Mutations in a minibinder against UPF0301 protein FTT_0985

The site on UPF0301 protein FTT_0985, from Francisellaceae, posed a problem of mixed chemistry. Acidic side chains, which are costly to remove from water, lay beside hydrophobic ones that favor burial, and loops carrying proline and histidine added an irregular surface. An 80-residue minibinder had to accommodate all of these with its third and fourth helices.

Target sequence: MYQNHKSEILLATPLIKDDIVFTKSVVYLCQNDRHGAMGLIINKPLADTLKDVFEELHIPHTNTFKEILEYPLYMGGPISPHKIMILHTTNGRNYTSTIKLDEGLAITASIDILEDIANNILPEYFLPVVGYSCWTANQLTDEIKSNDWIVTNKLNKKILFNHENKVKWQNHLEHAGYTLQSLDTLFNRNTGNC

Starting binder sequence: SEAEELERRLNALRERAETDPEAAEEALELSYEILDIGGSSDAINEFFSPLYGRFYAMGPEREPLARKILRLFLRILSDS

Here is the predicted structure of the unmutated complex.
């Protein structure tokens, strides 16, 4: 039975501890239909910054704000890492390659948004990501039924775009109504609790 | 052609590059050579896409290789 989780947040449970990519990940689901789902990990920063991107793409950045140049890239997932995407609030501009999302959000995968950002023409919130994550429809459903993911529909833009990445997983859990203790109780039965 | 020969050399490194950093570095050098002569990025993307996430996730010892792969992907994006 197909269930649409578009615009929801997936929170990795301890059952994913052996997956190096997804352990303690927070995933924003950008698309979900009968053919599958696409998501972005939003709490896994890379050492590379927007300055590194501007340099490699030959985008002039002489006057770019220092805090923008120091913005880290995020690993959105293992698929198509040759594509840089910006998850962002909409700003009235039409970019070459934009996918509109719910709640005034969008993903843009063309260089023109990077040129705007380098010129300090900024969305209210944005997150630069490299690569993305995919599931088949059956795969996502099975993983949720297996308790690999906690699904929450409590979208909060400040939490979604928050750069405090070491606590972001825990903060999303708490926003969804869980504590580390309650999560431990729920899942330790399966790993030898008793 | 010259590009096809470089692609054959790149593909020959496939199994070694998963575990041998020197093979991964050689593959990066070949990839830049392919791009410099106007070759297609298809073989390069296919070679490195499965390695990028794995190397990043393996932690600090492989992160420098993952960063070099990302910069190669950015070069490909700049060329397109």
């Amino acid at each position: 039975m197909y269930q649409n989780h578009k615009s929801e947040i997936l929170l990795a449970t301890p059952l994913i501890k052996d997956d190096i990519v997804f352990t303690k990940s927070v995933v924003y689901l950008c698309q979900n239909d009968r053919h599958g789902a696409m998501g972005l990990i939003i709490n896994k920063p890379l050492a590379d910054t927007l300055k590194d991107v501007f340099e490699e793409l030959h985008i002039p950045h002489t006057n770019t704000f220092k805090e923008i140049l120091e913005y880290p890239l995020y690993m959105g997932g293992p698929i198509s890492p040759h594509k840089i995407m910006i998850l962002h609030t909409t700003n009235g501009r039409n970019y070459t390659s934009t996918i509109k999302l719910d709640e005034g959000l969008a993903i843009t995968a063309s260089i023109d948004i990077l040129e705007d950002i380098a010129n300090n023409i900024l969305p209210e919130y944005f997150l630069p990501v490299v690569g993305y994550s995919c599931w088949t429809a059956n795969q996502l459903t099975d993983e949720i039924k297996s308790n690999d993911w906690i699904v929450t529909n409590k979208l909060n833009k400040k939490i979604l775009f928050n750069h405090e990445n070491k606590v972001k997983w825990q903060n999303h859990l708490e926003h969804a109504g869980y504590t580390l203790q309650s999560l431990d109780t729920l899942f330790n039965r399966n790993t030898g609790n008793c | 052609s010259e590009a096809e020969e470089l692609e054959r050399r790149l593909n020959a490194l496939r199994e070694r590059a998963e575990t041998d950093p020197e093979a991964a570095e050689e593959a990066l050098e070949l990839s830049y050579e392919i791009l410099d002569i106007g070759g297609s990025s298809d073989a390069i993307n296919e070679f490195f896409s499965p390695l990028y996430g794995r190397f990043y996730a393996m932690g600090p010892e492989r992160e420098p290789l993952a960063r070099k792969i990302l910069r190669l992907f950015l070069r490909i994006l700049s060329d397109s």

All structures and effects on binding were computed with a model, not measured. Each step made one mutation in the working design, meaning the best-ranked sequence up to that point, and was judged against it.

Step 1. Binder Phe73, in helix 4, was mutated to Asn. Its ring had rested against Pro81 and His82 in a target loop. With this mutation introduced, the predicted verdict for binding was impairment, and Phe73 was kept. The variant could not be placed on the target with confidence, so its contacts were unknown. A small polar amide was probably a poor substitute for the broad aromatic face that had covered the two target rings.

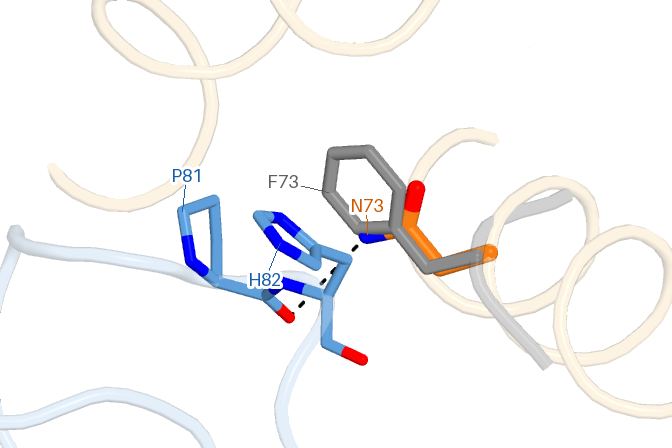
Phe73 to Asn beside target Pro81 and His82, with the old side chain in gray, the new one in orange and target residues in blue. Here and below, any dashes link polar atoms that lie close in one sampled model; the description keeps to bonds found in a majority of the models.

Step 2. Binder Arg67, in helix 4, was mutated to Asn. The arginine had touched target Ala47 and Asp48 and formed salt bridges with Asp48 and Asp52. When introduced into this binder, the mutation impaired predicted binding, and it was dropped. No reliable bound arrangement emerged. Asparagine can donate hydrogen bonds, but it is neutral and was presumably too short to span the two carboxylates.

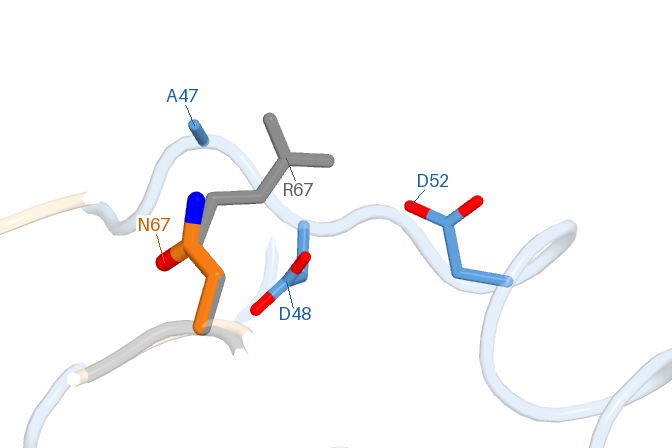
Arg67 to Asn, overlaid on the working design's pose, with target Ala47, Asp48 and Asp52.

Step 3. Binder Arg67 was mutated to Asp, reversing the charge that had paired with target Asp48 and Asp52. With this mutation, the modelled complex seemed more loosely bound, so the arginine stayed. The position of the variant on the target was uncertain. The likely cause was the loss of the salt bridges, perhaps with added repulsion between neighboring carboxylates.

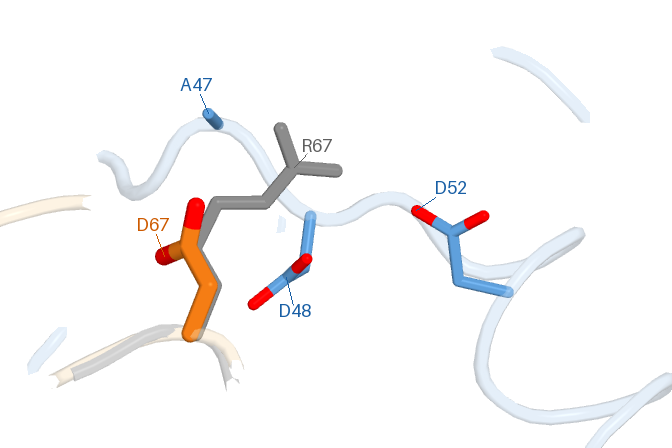
Arg67 to Asp, superimposed on the working design's pose, near target Ala47, Asp48 and Asp52.

Step 4. Binder Leu74, in helix 4, was mutated to His. The leucine had nestled against Val53 and Glu56 on a target helix and Ile84 on a target strand. There was reason to expect weaker binding from this mutation, and it was not carried forward. The model gave no trustworthy view of the new contacts. A flat, polar imidazole plausibly fitted this largely aliphatic surface less well than leucine, with few partners there for its ring nitrogens.

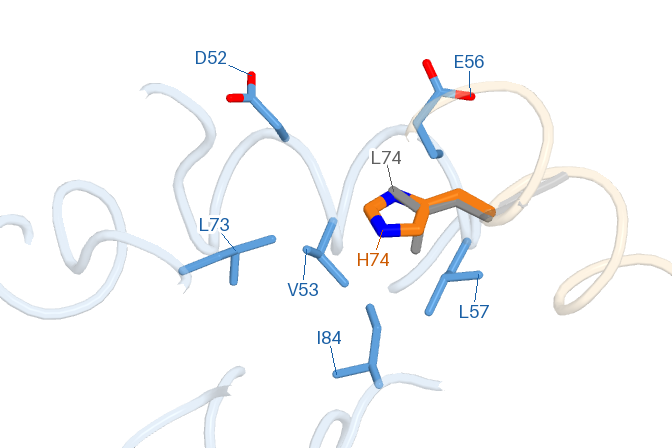
Leu74 to His, overlaid on the working design's pose, among target Asp52, Val53, Glu56, Leu57, Leu73 and Ile84.

Step 5. Binder Arg67, which had lain along target Ala47 and paired with Asp48 and Asp52, was mutated to Tyr. In the prediction, the mutation appeared detrimental to binding, and the working design was unchanged. How the variant would sit remained unresolved. Tyrosine offered bulk and a hydrogen-bonding hydroxyl, which suggested that these properties could not make up for a missing positive charge.

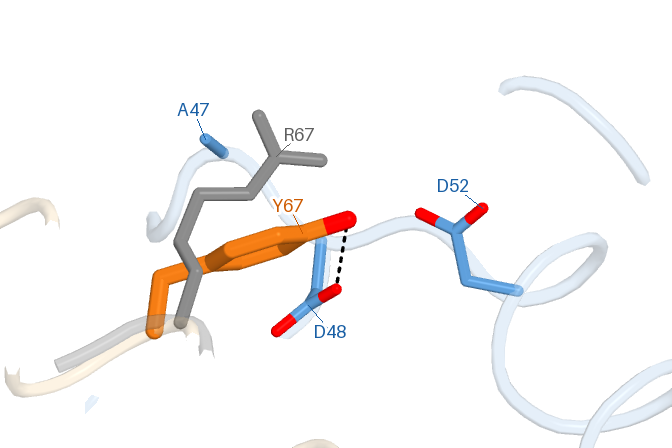
Arg67 to Tyr, with target Ala47, Asp48 and Asp52.

Step 6. Binder Leu77, near the end of helix 4 and in contact with target Leu57, was mutated to Ile. The computed verdict for binding was essentially no change, so Leu77 was retained. Ile77 still touched Leu57 and also reached target Ile84, while binder Ser49 gained a hydrogen bond to target His82. These extra contacts brought no evident benefit, possibly because the two isomers buried similar amounts of hydrophobic surface.

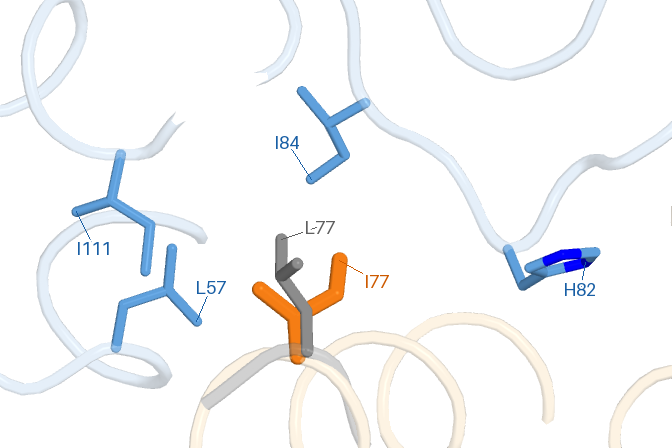
Leu77 to Ile, with target Leu57, His82, Ile84 and Ile111.

Step 7. Binder Arg67 was mutated to Ile, putting a branched hydrocarbon where arginine had met target Ala47, Asp48 and Asp52. In this binder, the mutation was predicted to impair binding, and it was set aside. No dependable complex was obtained. Isoleucine might have replaced some nonpolar contact with Ala47, but it had nothing to offer the aspartates, which probably explained the loss.

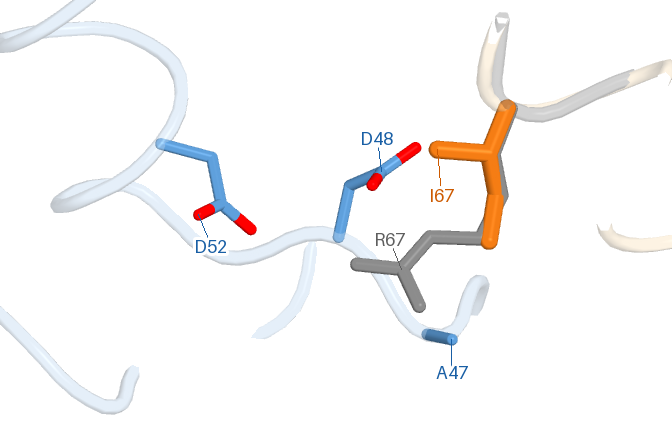
Arg67 to Ile, placed on the working design's pose, beside target Ala47, Asp48 and Asp52.

Step 8. Binder Ser78, near the end of helix 4, was mutated to Arg. The serine had touched only target Leu57. With Ser78 to Arg, the modelled complex seemed far more tightly bound, and this variant became the working design. Arg78 lay against target Leu57 and His58 and made hydrogen bonds to His58 and to the backbone of Glu56. Its length probably let it cover the end of the target helix while delivering hydrogen-bond donors to groups that serine could not reach. No salt bridge was seen for the new arginine.

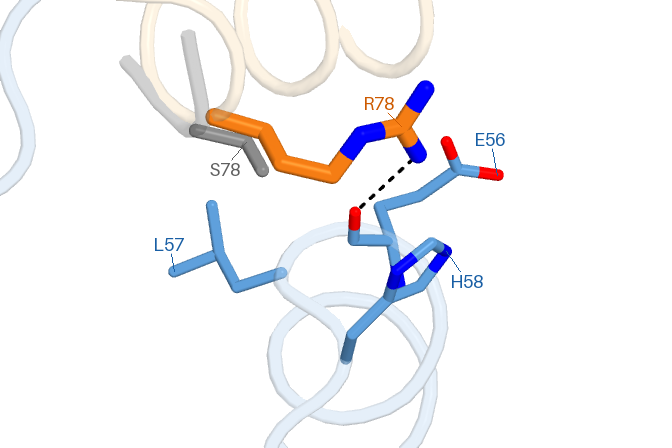
Ser78 to Arg, with target Glu56, Leu57 and His58.

Step 9. Binder Asn45, in helix 3 and in contact with target His82, was mutated to Ser. The calculation gave reason to expect weaker binding, and Asn45 was kept. Ser45 still touched His82, so the contacts alone did not explain the result. The smaller side chain may simply have covered less of the histidine.

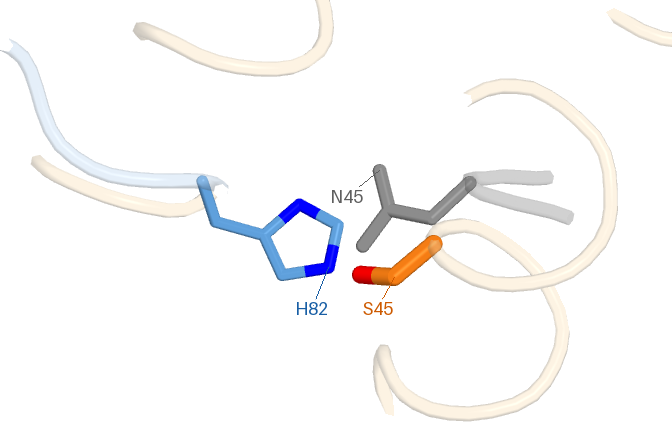
Asn45 to Ser, next to target His82.

Step 10. Binder Arg71, in helix 4, was mutated to Glu. It had formed a salt bridge with target Asp52 and leaned against Glu56. The mutation appeared severely detrimental to predicted binding and was rejected. The model could not settle on a credible placement for the variant. Glutamate would have faced an acidic stretch of the target helix, comprising Asp52, Glu55 and Glu56, so attraction had probably turned into repulsion.

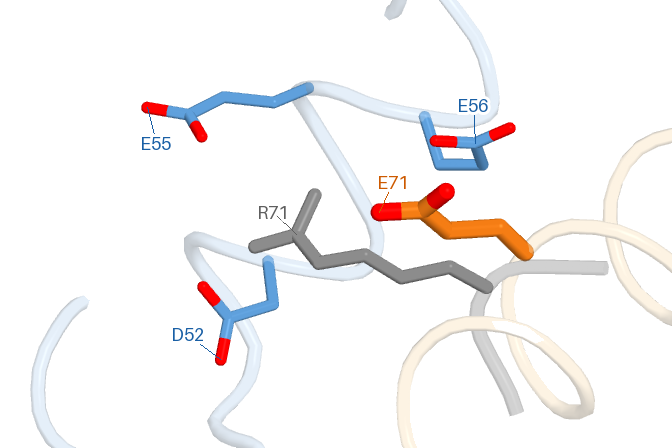
Arg71 to Glu, with target Asp52, Glu55 and Glu56.

Step 11. Binder Tyr56, in helix 3, was mutated to Val. In the working design, the tyrosine had touched target Leu46 and hydrogen-bonded to Asp48. Once valine was introduced, the predicted verdict for binding was improvement, and Val56 joined Arg78 in the working design. Val56 gave up the hydrogen bond and sat against target Leu46 and Met75, while binder Leu74 gained contact with target Leu57. A compact nonpolar side chain may have suited this patch better and allowed the helices to settle closer to the target.

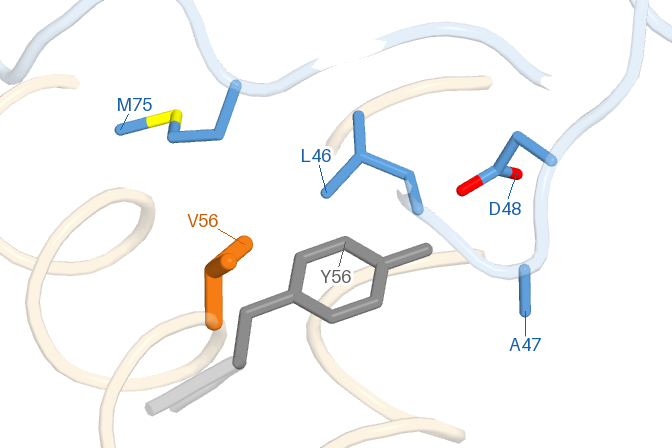
Tyr56 to Val, with target Leu46, Ala47, Asp48 and Met75.

Step 12. Binder Arg67 was mutated to Ile again, now alongside Val56 and Arg78. Here the arginine had still touched target Ala47 and bridged Asp48 and Asp52. When introduced into this binder, the mutation greatly impaired computed binding, and Arg67 stayed. The bound geometry was again too uncertain to interpret. The gains elsewhere had apparently not made the salt bridges dispensable.

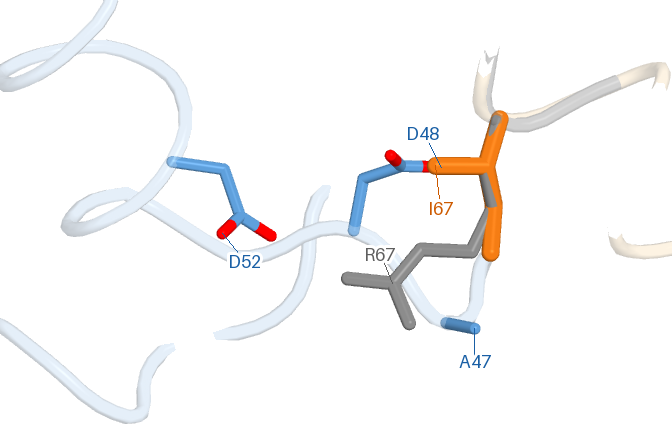
Arg67 to Ile, overlaid on the pose of the updated working design, with target Ala47, Asp48 and Asp52.

Step 13. Binder Leu77, still touching only target Leu57, was mutated to Ile in the updated working design. With this mutation, the modelled complex seemed about as tightly bound, and leucine was retained. Ile77 contacted target Leu57, Ile84 and Ile111. As in step 6, a wider set of neighbors did not raise the ranking, suggesting that either aliphatic residue served here.

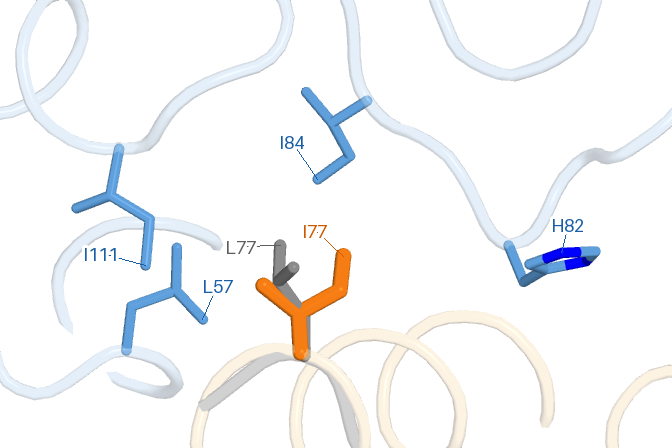
Leu77 to Ile in the updated working design, near target Leu57, His82, Ile84 and Ile111.

Step 14. Binder Arg78 was mutated to Val. The arginine had covered target Leu57 and His58 and hydrogen-bonded to His58 and the Glu56 backbone. There was reason to expect much weaker binding, so Arg78 was kept. Val78 touched only Leu57, as serine had. Since a small polar residue and a small nonpolar one both ranked far below arginine, its advantage probably came from combining reach with hydrogen bonding.

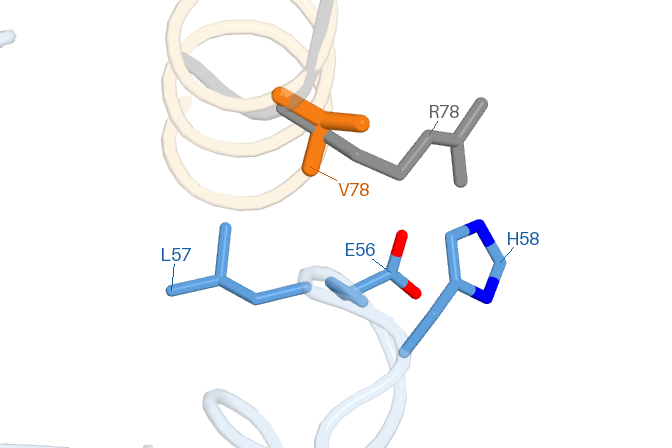
Arg78 to Val, with target Glu56, Leu57 and His58.

Step 15. Binder Arg67, the neighbor of target Ala47 and salt-bridge partner of Asp48 and Asp52, was mutated to Leu. The mutation appeared strongly detrimental to modelled binding and was not adopted. No convincing bound structure resulted. Leucine is well suited to helices, so the earlier losses with isoleucine were unlikely to reflect its branching alone. Loss of the positive charge was the simplest explanation for every replacement tried here.

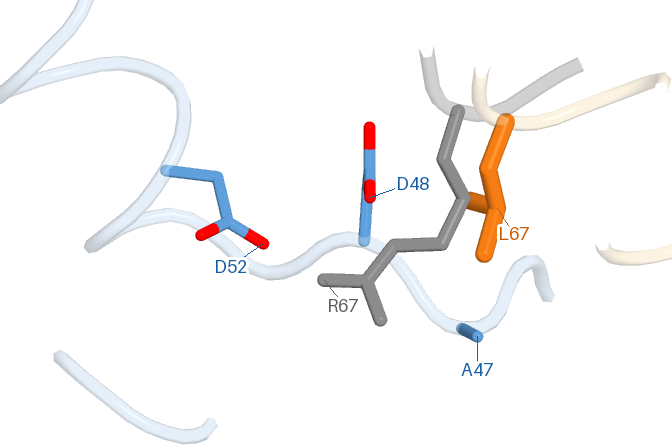
Arg67 to Leu, superimposed on the working design's pose, with target Ala47, Asp48 and Asp52.

The best design of the series carried Tyr56 to Val and Ser78 to Arg. Its predicted binding ranked far above that of the start, and its interface was modelled with confidence.

Final binder sequence: SEAEELERRLNALRERAETDPEAAEEALELSYEILDIGGSSDAINEFFSPLYGRFVAMGPEREPLARKILRLFLRILRDS

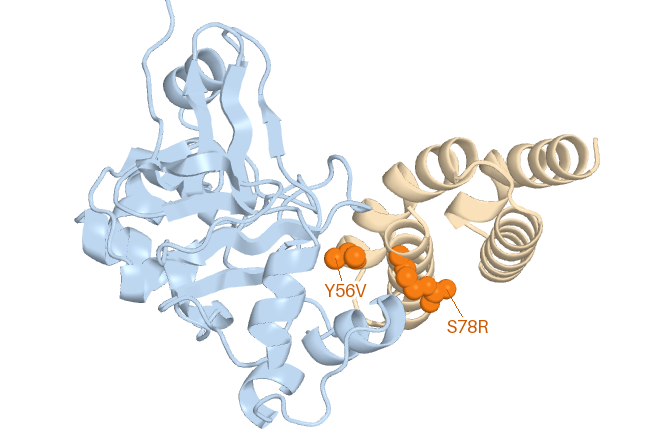
The whole final complex, with the target in pale blue, the binder in pale orange and the side chains of binder Val56 and Arg78 as orange spheres.

For this target, the predictions favored long, positively charged side chains along binder helix 4. Arg67 paired with target Asp48 and Asp52 and outranked Asn, Asp, Tyr, Ile and Leu. Arg78 reached target His58 and the Glu56 backbone. Arg71 was much preferred to Glu, although in the final model it only touched target Glu56, and no neutral replacement was tested.

Beside these charges, the predictions favored well-fitted nonpolar residues: binder Phe73 against target Pro81 and His82, binder Leu74 against target Val53 and Leu57, and a compact Val56 against target Leu46 and Met75. Binder position 77 accepted Leu or Ile, and position 45 fared better with Asn than Ser next to target His82. The choices to avoid were an acid facing the acidic patch, a neutral residue at 67, polar replacements at 73 or 74, and a short side chain at 78.